# Designing a minibinder for DNA polymerase III subunit beta

The target is DNA polymerase III subunit beta, the bacterial sliding clamp that holds the polymerase on DNA. The site consists of an exposed strand and nearby loops and helices, rich in lysine and arginine. All structures and binding effects here are model predictions, and experiments might show something different.

Target sequence: MKAKICAGEFKRIIDNTKRFVGDGTLSELMRWTYLEIDAKEKVIRATALEGHRISIEYAELVEADESFTCYIRPTIPKITKRDNYAELEVSNSRLYVQVGESIMGYVQPEGQYYPVDKILKEYQEKEKMITIGINAKYLKDALDSISTYDSDKKMAKIDIYDSVSPVIIRTGRKGERENLKIVLPARLRDD

Starting binder, 92 residues: MRRVYEILKELYDSDDDDDEELKELEKLLRKIIRKGKKKGWSIDKIVDALVSGKDNDELEDDGVVFYLRGENKEKLRKVMREIVEAVLEEDR

Predicted complex (target, then binder):
């Protein structure tokens, strides 16, 4: 079972899921990123989840001989500017990833991963209240500035009024002055 | 004796002194090489495992194995020997 993906895209989907793996307390499989290769659509889906959060990333495949699933760790072969592709092969309960002259192998864990499609279907069947556009860097900066001196102050309240009003992020204990971060929405385009 | 990180920079043609991917690879290599030493393996046996392809996966860390494979096997073996020797020298 083989698949081929652009090296930069492979790096992206692993980098953007690695912070969402857990420590294995709830499930050993949560220590891994779950890869789903769809040879018909030539798409790979990378999923990492733990008890509080999930990351799902998609990338196009250059080639795939058949559809399969496997598990990977965040550690991958170094990708240099000369490397155009990552080559994935599952054989004998191992995933092998080759980039240039470097090969990493991953001993495949046993078990069934969380049902990703069921999770997606549940929220897809809900009616959205609102969709807003937001600059990712500005939101990140707002969240990074939240003080953590007191565990009660780690909780943030997010107020969303409509798609054109500022997003308000508030921290503070009940009955005290709250600290504010205000991020103006970005326009969502139809084009 | 060069530091492991400097050998990796040369192997991957990197000029970045603070490359997180190389630091993670260095960490992995230290763990698996030290595991080979604890098993009583010779330097030659450890090097062979890390340049022989898929044949020897007793050198793993948390289910991850690593090896080099390419057309110039003598070059890759020499580089890996330098890495193995550097790791084991640090433990003295």
């Amino acid at each position: 079972m083989k698949a081929k993906i652009c090296a930069g895209e492979f790096k992206r989907i692993i980098d953007n899921t690695k912070r969402f793996v857990g420590d294995g307390t709830l499930s050993e499989l949560m220590r891994w990123t779950y890869l789903e290769i769809d040879a018909k659509e030539k798409v790979i889906r990378a999923t990492a989840l733990e008890g509080h959060r999930i990351s799902i990333e998609y990338a196009e495949l250059v080639e795939a001989d058949e559809s399969f699933t496997c598990y990977i760790r965040p550690t991958i072969p170094k990708i240099t500017k000369r490397d155009n592709y990552a080559e994935l092969e599952v054989s004998n309960s191992r995933l092998y990833v080759q980039v240039g002259e470097s090969i990493m192998g991953y001993v495949q864990p046993e078990g069934q991963y969380y049902p990703v499609d069921k999770i997606l279907k549940e929220y897809q069947e809900k009616e959205k209240m609102i969709t807003i556009g937001i600059n990712a860097k500005y939101l990140k900066d707002a969240l990074d500035s939240i003080s953590t001196y007191d565990s009660d102050k780690k909780m943030a309240k997010i107020d969303i009024y409509d798609s054109v009003s500022p997003v308000i992020i508030r921290t503070g204990r009940k009955g005290e002055r709250e600290n504010l971060k205000i991020v103006l929405p970005a326009r969502l385009r139809d084009d | 004796m060069r530091r492991v990180y400097e050998i990796l920079k040369e192997l991957y043609d990197s000029d970045d002194d603070d490359d997180e991917e190389l630091k993670e690879l260095e960490k992995l290599l230290r763990k698996i090489i030290r595991k080979g030493k604890k098993k009583g393996w010779s330097i030659d046996k450890i090097v062979d495992a890390l340049v022989s392809g898929k044949d020897n996966d007793e050198l793993e860390d948390d289910g991850v194995v690593f090896y080099l494979r390419g057309e110039n096997k003598e070059k890759l073996r020499k580089v890996m020997r330098e890495i193995v020797e550097a790791v084991l020298e640090e433990d003295r």

Every mutation is in the binder. Each variant is built on and compared with the incumbent, the best design so far.

## The second helix and the loop before the strand

Glu24, in the binder's second helix, has no steady contact with the target. Could Glu24→Asp strengthen binding?

Result: No, predicted binding stays level. Asp24 keeps the charge and also finds no lasting partner, so the starting design remains the incumbent.

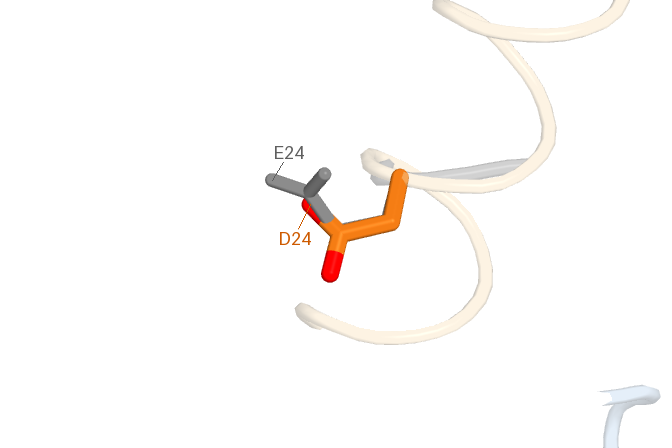
Glu24→Asp, with no target residue near enough to draw; close-ups show old side chains in gray, new ones in orange and target residues in blue. Each close-up shows one of several predicted models, with close polar atoms joined by dashes; only those that persist from model to model count as bonds in the text.

Suppose we introduce Lys54→Ala, at a loop position with no stable hold on the target. What happens to binding?

Result: Predicted binding stays put. Ala54 makes no steady contact either, suggesting that the lysine contributes little.

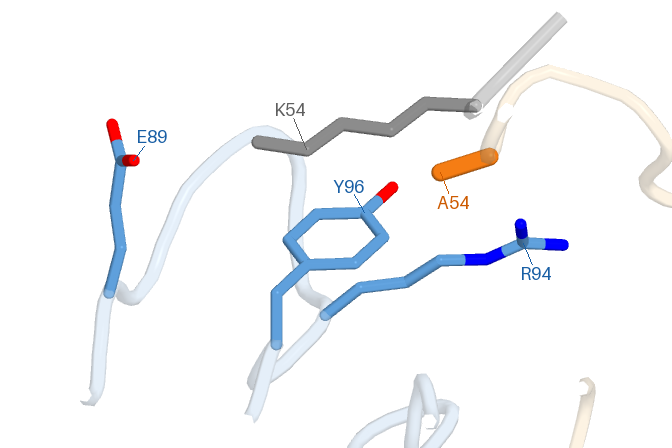
Lys54→Ala, with target Glu89, Arg94 and Tyr96.

The binder's loop residue Asp57 rests against target Arg94 and forms a salt bridge with it. Is the Asp57→Glu variant tighter or looser?

Result: Neither; predicted affinity matches the incumbent. Glu57 still leans on Arg94 but loses the salt bridge, which therefore seems dispensable here.

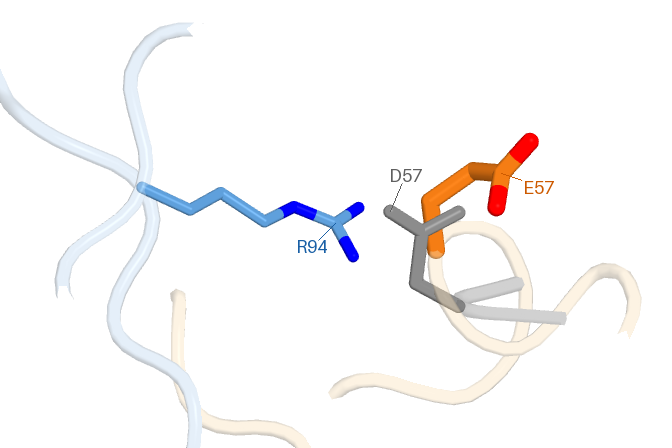
Asp57→Glu, with target Arg94.

## The helices facing the target's basic residues

Tyr12, in the binder's first helix, lies against target Lys78 and Thr80 and hydrogen-bonds to Ser102. Could Tyr12→Ile improve binding?

Result: No, it is predicted to reduce binding greatly. Ile12 reaches only Lys78, and neighboring contacts rearrange. Isoleucine probably lacks the reach and the polar tip to span this patch.

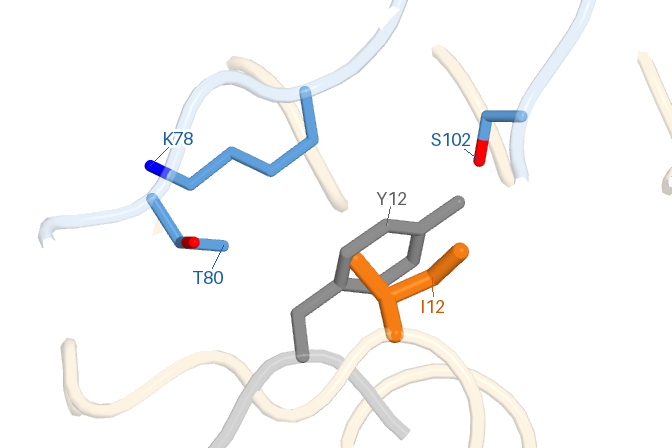
Tyr12→Ile, with target Lys78, Thr80 and Ser102.

In the binder's loops, Asp13 forms a salt bridge with target Arg82, and Gly63 makes a backbone hydrogen bond with target Val107. What does Asp13→Tyr/Gly63→Trp do to binding?

Result: Predicted binding falls sharply, and the binder can no longer be placed with confidence. Lost charge pairing or crowding at the glycine could be responsible, but the paired mutations cannot be separated.

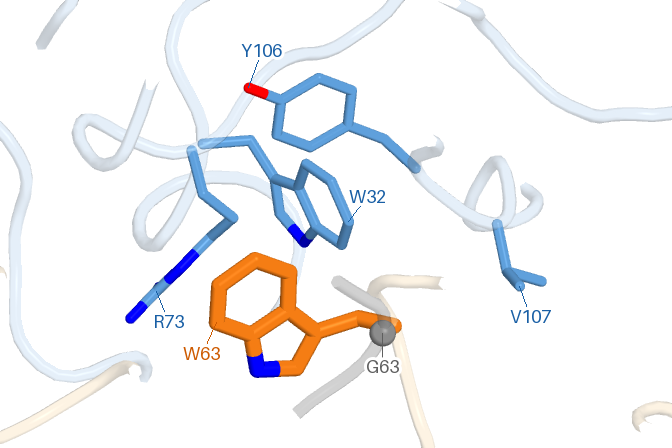
Gly63→Trp, with target Trp32, Arg73, Tyr106 and Val107.

Glu21, in the binder's second helix, lies against target Lys11 and Lys78 and forms salt bridges with both, while sitting near target Asp15. Does Glu21→Gln bind more tightly or more loosely?

Result: More tightly, by prediction, and it becomes the incumbent. Gln21 stays against both lysines and hydrogen-bonds to the target backbone at Pro77 and Ile79. An amide can donate hydrogen bonds and avoids repelling Asp15, which may outweigh the lost salt bridges.

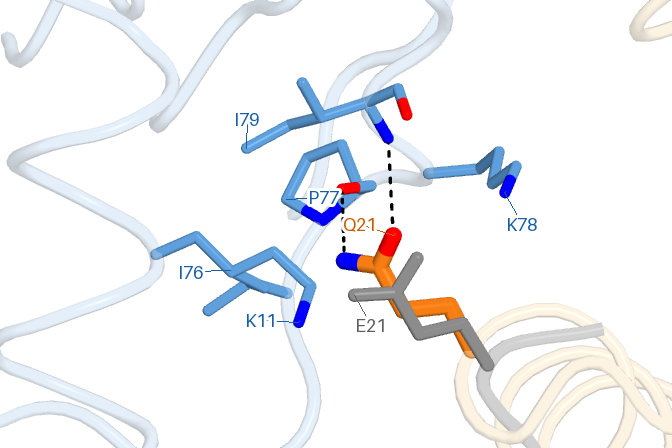
Glu21→Gln, with target Lys11, Pro77, Lys78 and Ile79.

In this incumbent, binder Glu24 forms a salt bridge with target Lys18, while binder Lys54 still has no steady partner. Could Glu24→Asn/Lys54→Arg boost binding?

Result: No, binding is expected to stay level, and the incumbent stands. Asn24 gives up the bridge and only grazes target Thr75, while Arg54 finds no lasting contact. That bridge appears to matter little.

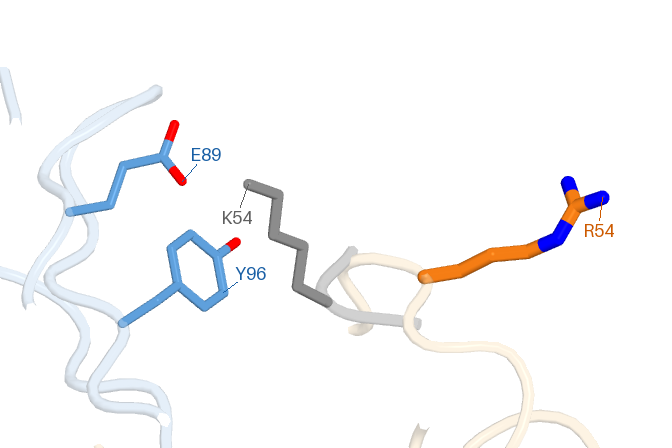
Lys54→Arg, with target Glu89 and Tyr96.

Binder Asp13 pairs with target Arg82, and Glu20, in the binder's second helix, pairs with target Lys18. How does binding respond to Asp13→Asn/Glu20→Arg?

Result: Predicted binding decreases. Both salt bridges disappear: Asn13 has no steady contact, and Arg20 just brushes Lys18. A less negative binder plausibly suits this basic surface less well, though either mutation could dominate.

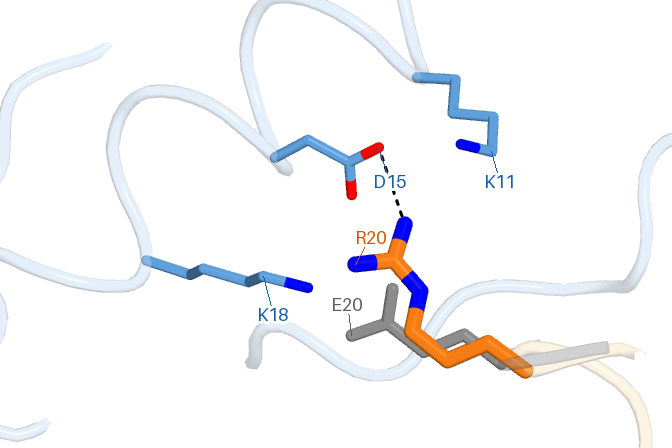
Glu20→Arg, with target Lys11, Asp15 and Lys18.

Along the binder's second helix, Glu24 pairs with target Lys18, and Leu28 lightly touches target Thr75 and Met104. Is Glu24→Leu/Leu28→Val tighter or looser?

Result: Looser, in the model. Both new side chains settle against Thr75, and the Lys18 bridge is lost. The Asn24 variant lost it without penalty, so the cause may lie with the leucine at 24 or the shorter valine at 28.

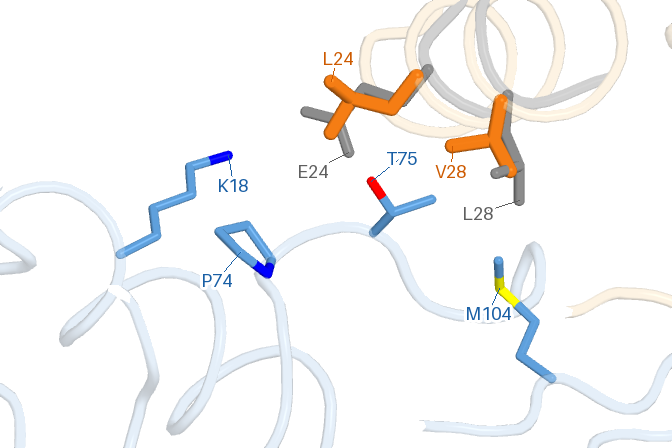
Glu24→Leu/Leu28→Val, with target Lys18, Pro74, Thr75 and Met104.

## The binder's strand and the contacts around it

Val65, in the binder's strand, sits against target Gly105 and shares a backbone hydrogen bond with it; the binder's loop residue Asp55 has no steady contact. Could Asp55→Asn/Val65→Phe strengthen binding?

Result: Yes, it is predicted to, and both mutations join the incumbent. Phe65 keeps the backbone bond and spreads across target Arg94, Tyr96, Gly105, Tyr106 and Val107. Glycine has no side chain, which may leave room for the ring. Asn55 has no lasting partner, so Phe65 is the likelier contributor, although neither is tested alone.

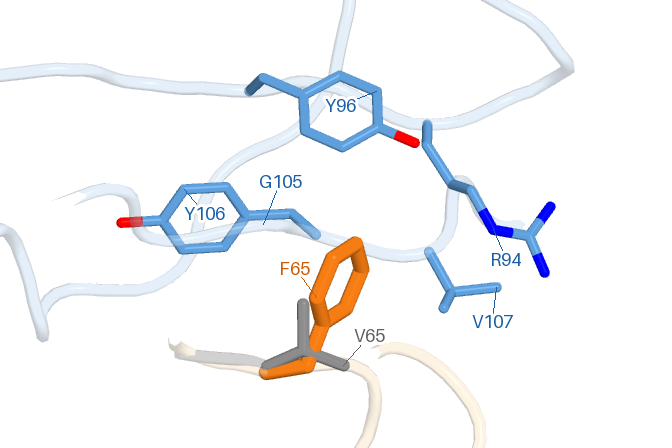
Val65→Phe, with target Arg94, Tyr96, Gly105, Tyr106 and Val107.

Binder Tyr12 covers target Lys78, Thr80 and Ser102, hydrogen-bonding to the serine. Binder Arg69, just past the strand, hydrogen-bonds to target Gln98, bonds backbone to backbone with Glu101 and rests on Ile103. What happens with Tyr12→Asp/Arg69→Lys?

Result: Predicted binding decreases. Asp12 forms a salt bridge with Lys78 but lets go of Thr80 and Ser102, while Lys69 loses the Gln98 bond. Either loss could matter, and the new bridge apparently does not make up for them.

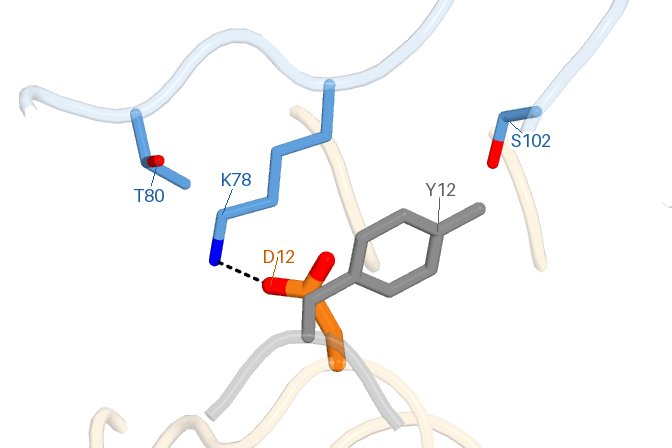
Tyr12→Asp, with target Lys78, Thr80 and Ser102.

Binder Glu20 pairs with target Lys18, and Phe66, in the binder's strand, lies over target Ser102 and Met104. Does Glu20→Asp/Phe66→Arg tighten or loosen binding?

Result: It is predicted to loosen it greatly. Asp20 loses its bridge, and Arg66 retains only Met104. A charged side chain may be a poor substitute for a ring beside methionine, but the shortened acid could share the blame.

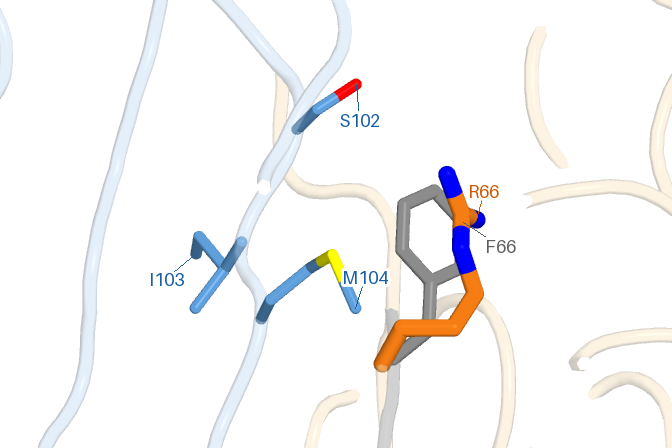
Phe66→Arg, with target Ser102, Ile103 and Met104.

Asp62, in the binder loop leading into the strand, forms salt bridges with target Arg31 and Arg73, plus a backbone hydrogen bond to Arg73. Could Asp62→Tyr improve binding?

Result: No, computed binding weakens severely. Tyr62 only skims target Trp32 and Arg73, and binder Tyr12 loses its hold on target Thr80 and Ser102. The compact carboxylate seems to anchor the binder between the arginines in a way a neutral ring cannot.

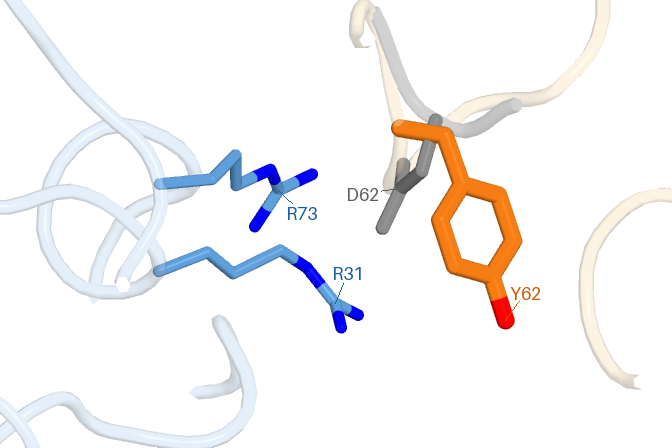
Asp62→Tyr, with target Arg31 and Arg73.

Binder Gln21 lies against target Lys11 and Lys78 and bonds to the backbone of Pro77 and Ile79. Leu68, in the binder's strand, grazes target Glu101 and Ser102. Where does Gln21→Tyr/Leu68→Arg take binding?

Result: Predicted binding drops. Tyr21 bonds instead to the target backbone at Ile76 and Lys78, and Arg68 to that of Glu101. The binder shifts, and its Tyr12 loses its contacts, which may cost more than the new bonds supply. Either mutation could cause the shift.

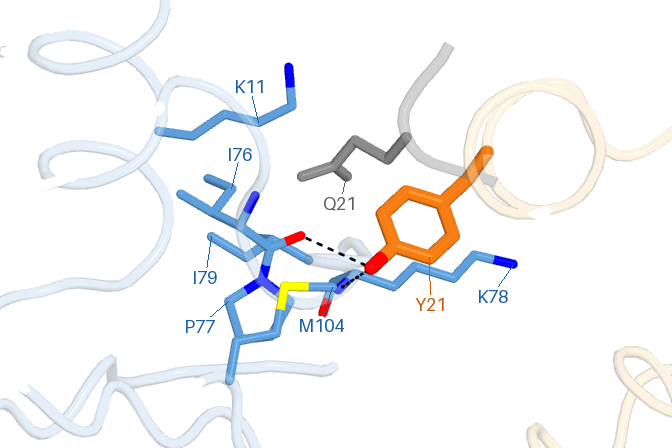
Gln21→Tyr, with target Lys11, Ile76, Pro77, Lys78 and Ile79.

Binder Gly63 shares a backbone hydrogen bond with target Val107, and Leu76, in the binder's fourth helix, rests on target Glu101. Is Gly63→Ile/Leu76→Arg tighter or looser?

Result: Far looser, by prediction. Ile63 leans on target Tyr106 but loses the backbone bond, and Arg76 makes no steady contact despite its opposite charge to Glu101. Both variants with bulk at 63 fare badly, hinting that glycine suits this spot, though each carries another mutation.

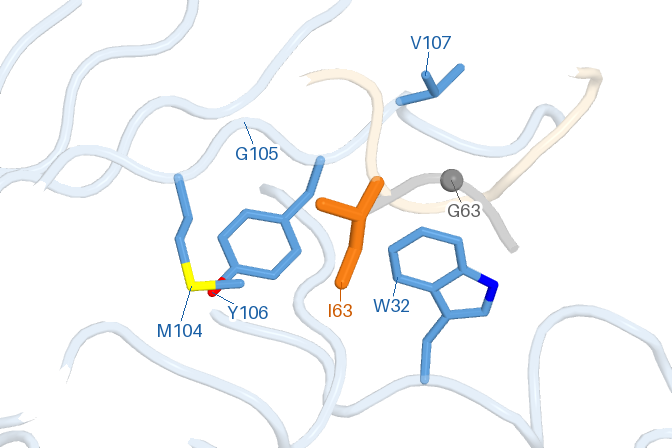
Gly63→Ile, with target Trp32, Gly105, Tyr106 and Val107.

In the binder's strand, Val64 touches target Arg73, Met104 and Tyr106, while Phe65 covers the patch around target Gly105. Could Val64→Asn/Phe65→Asp boost binding?

Result: No, it is predicted to reduce binding. Both new residues hydrogen-bond to the Gly105 backbone, and Asp65 forms a salt bridge with target Arg94, which binder Asp57 releases. Much of the nonpolar packing disappears, and the polar contacts probably cannot repay that loss.

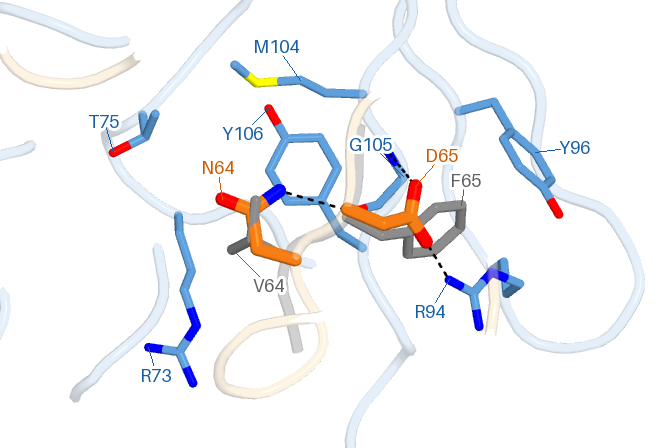
Val64→Asn/Phe65→Asp, with target Arg73, Arg94, Tyr96, Met104, Gly105 and Tyr106.

Binder Arg69 hydrogen-bonds to target Gln98, pairs its backbone with Glu101 and lies on Ile103. What does Arg69→Met do to binding?

Result: Predicted binding falls steeply. Met69 keeps the backbone bond and touches all these residues, but cannot replace the Gln98 hydrogen bond; binder Tyr12 and Gln21 also lose contacts. The Lys69 variant loses that bond too yet suffers less, so positive charge near Glu101 may also count, although that variant has a second mutation.

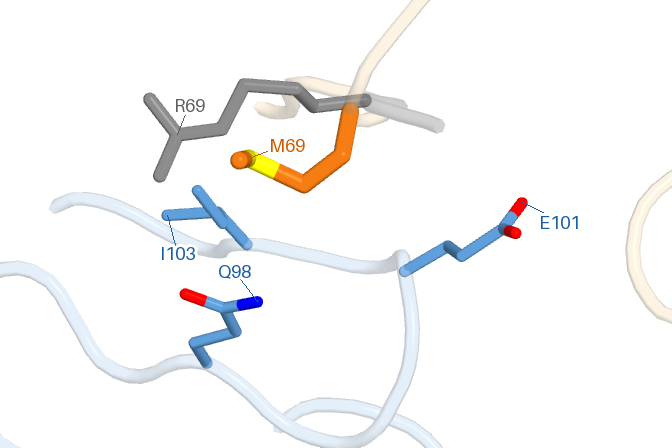
Arg69→Met, with target Gln98, Glu101 and Ile103.

## The interface as a whole

The best design carries Glu21→Gln/Asp55→Asn/Val65→Phe. It is predicted to bind far better than the starting design, with a confidently modelled interface.

Final binder: MRRVYEILKELYDSDDDDDEQLKELEKLLRKIIRKGKKKGWSIDKIVDALVSGKNNDELEDDGVFFYLRGENKEKLRKVMREIVEAVLEEDR

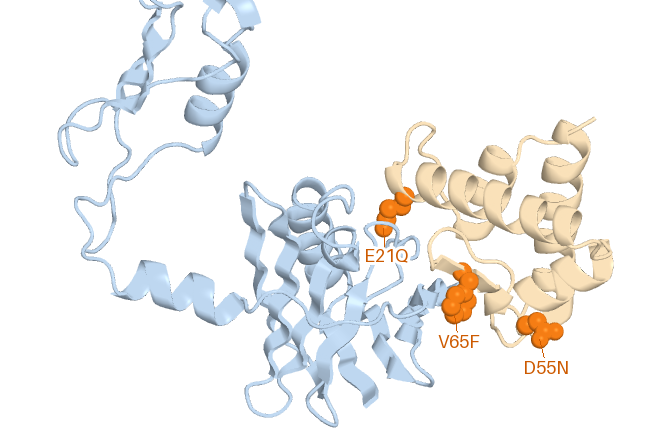
The final complex, with the target in pale blue, the binder in pale orange and side chains that differ from the start as orange spheres.

The predictions favor a binder strand that pairs with the target backbone at Glu101, Ile103, Gly105 and Val107. Single mutations give the clearest guidance on the binder side chains around it: a small acid at 62 for target Arg31 and Arg73, arginine at 69 for Gln98, tyrosine at 12 to span Lys78, Thr80 and Ser102, and a neutral amide at 21 for the target's loop backbone.

Paired mutations suggest, less firmly, glycine at binder position 63, a nonpolar side chain at 64, aromatic rings at 65 and 66, and acids at 13 and 20 facing target Arg82 and Lys18. Binder positions 24, 54 and 57 tolerate conservative changes.

The predictions argue against bulk at 62 or 63, against shortening Tyr12, and against trading the strand's nonpolar packing for charges. Even on this basic surface, they favor an acid only at certain positions, since hydrogen bonds or broad packing appear to serve better at others.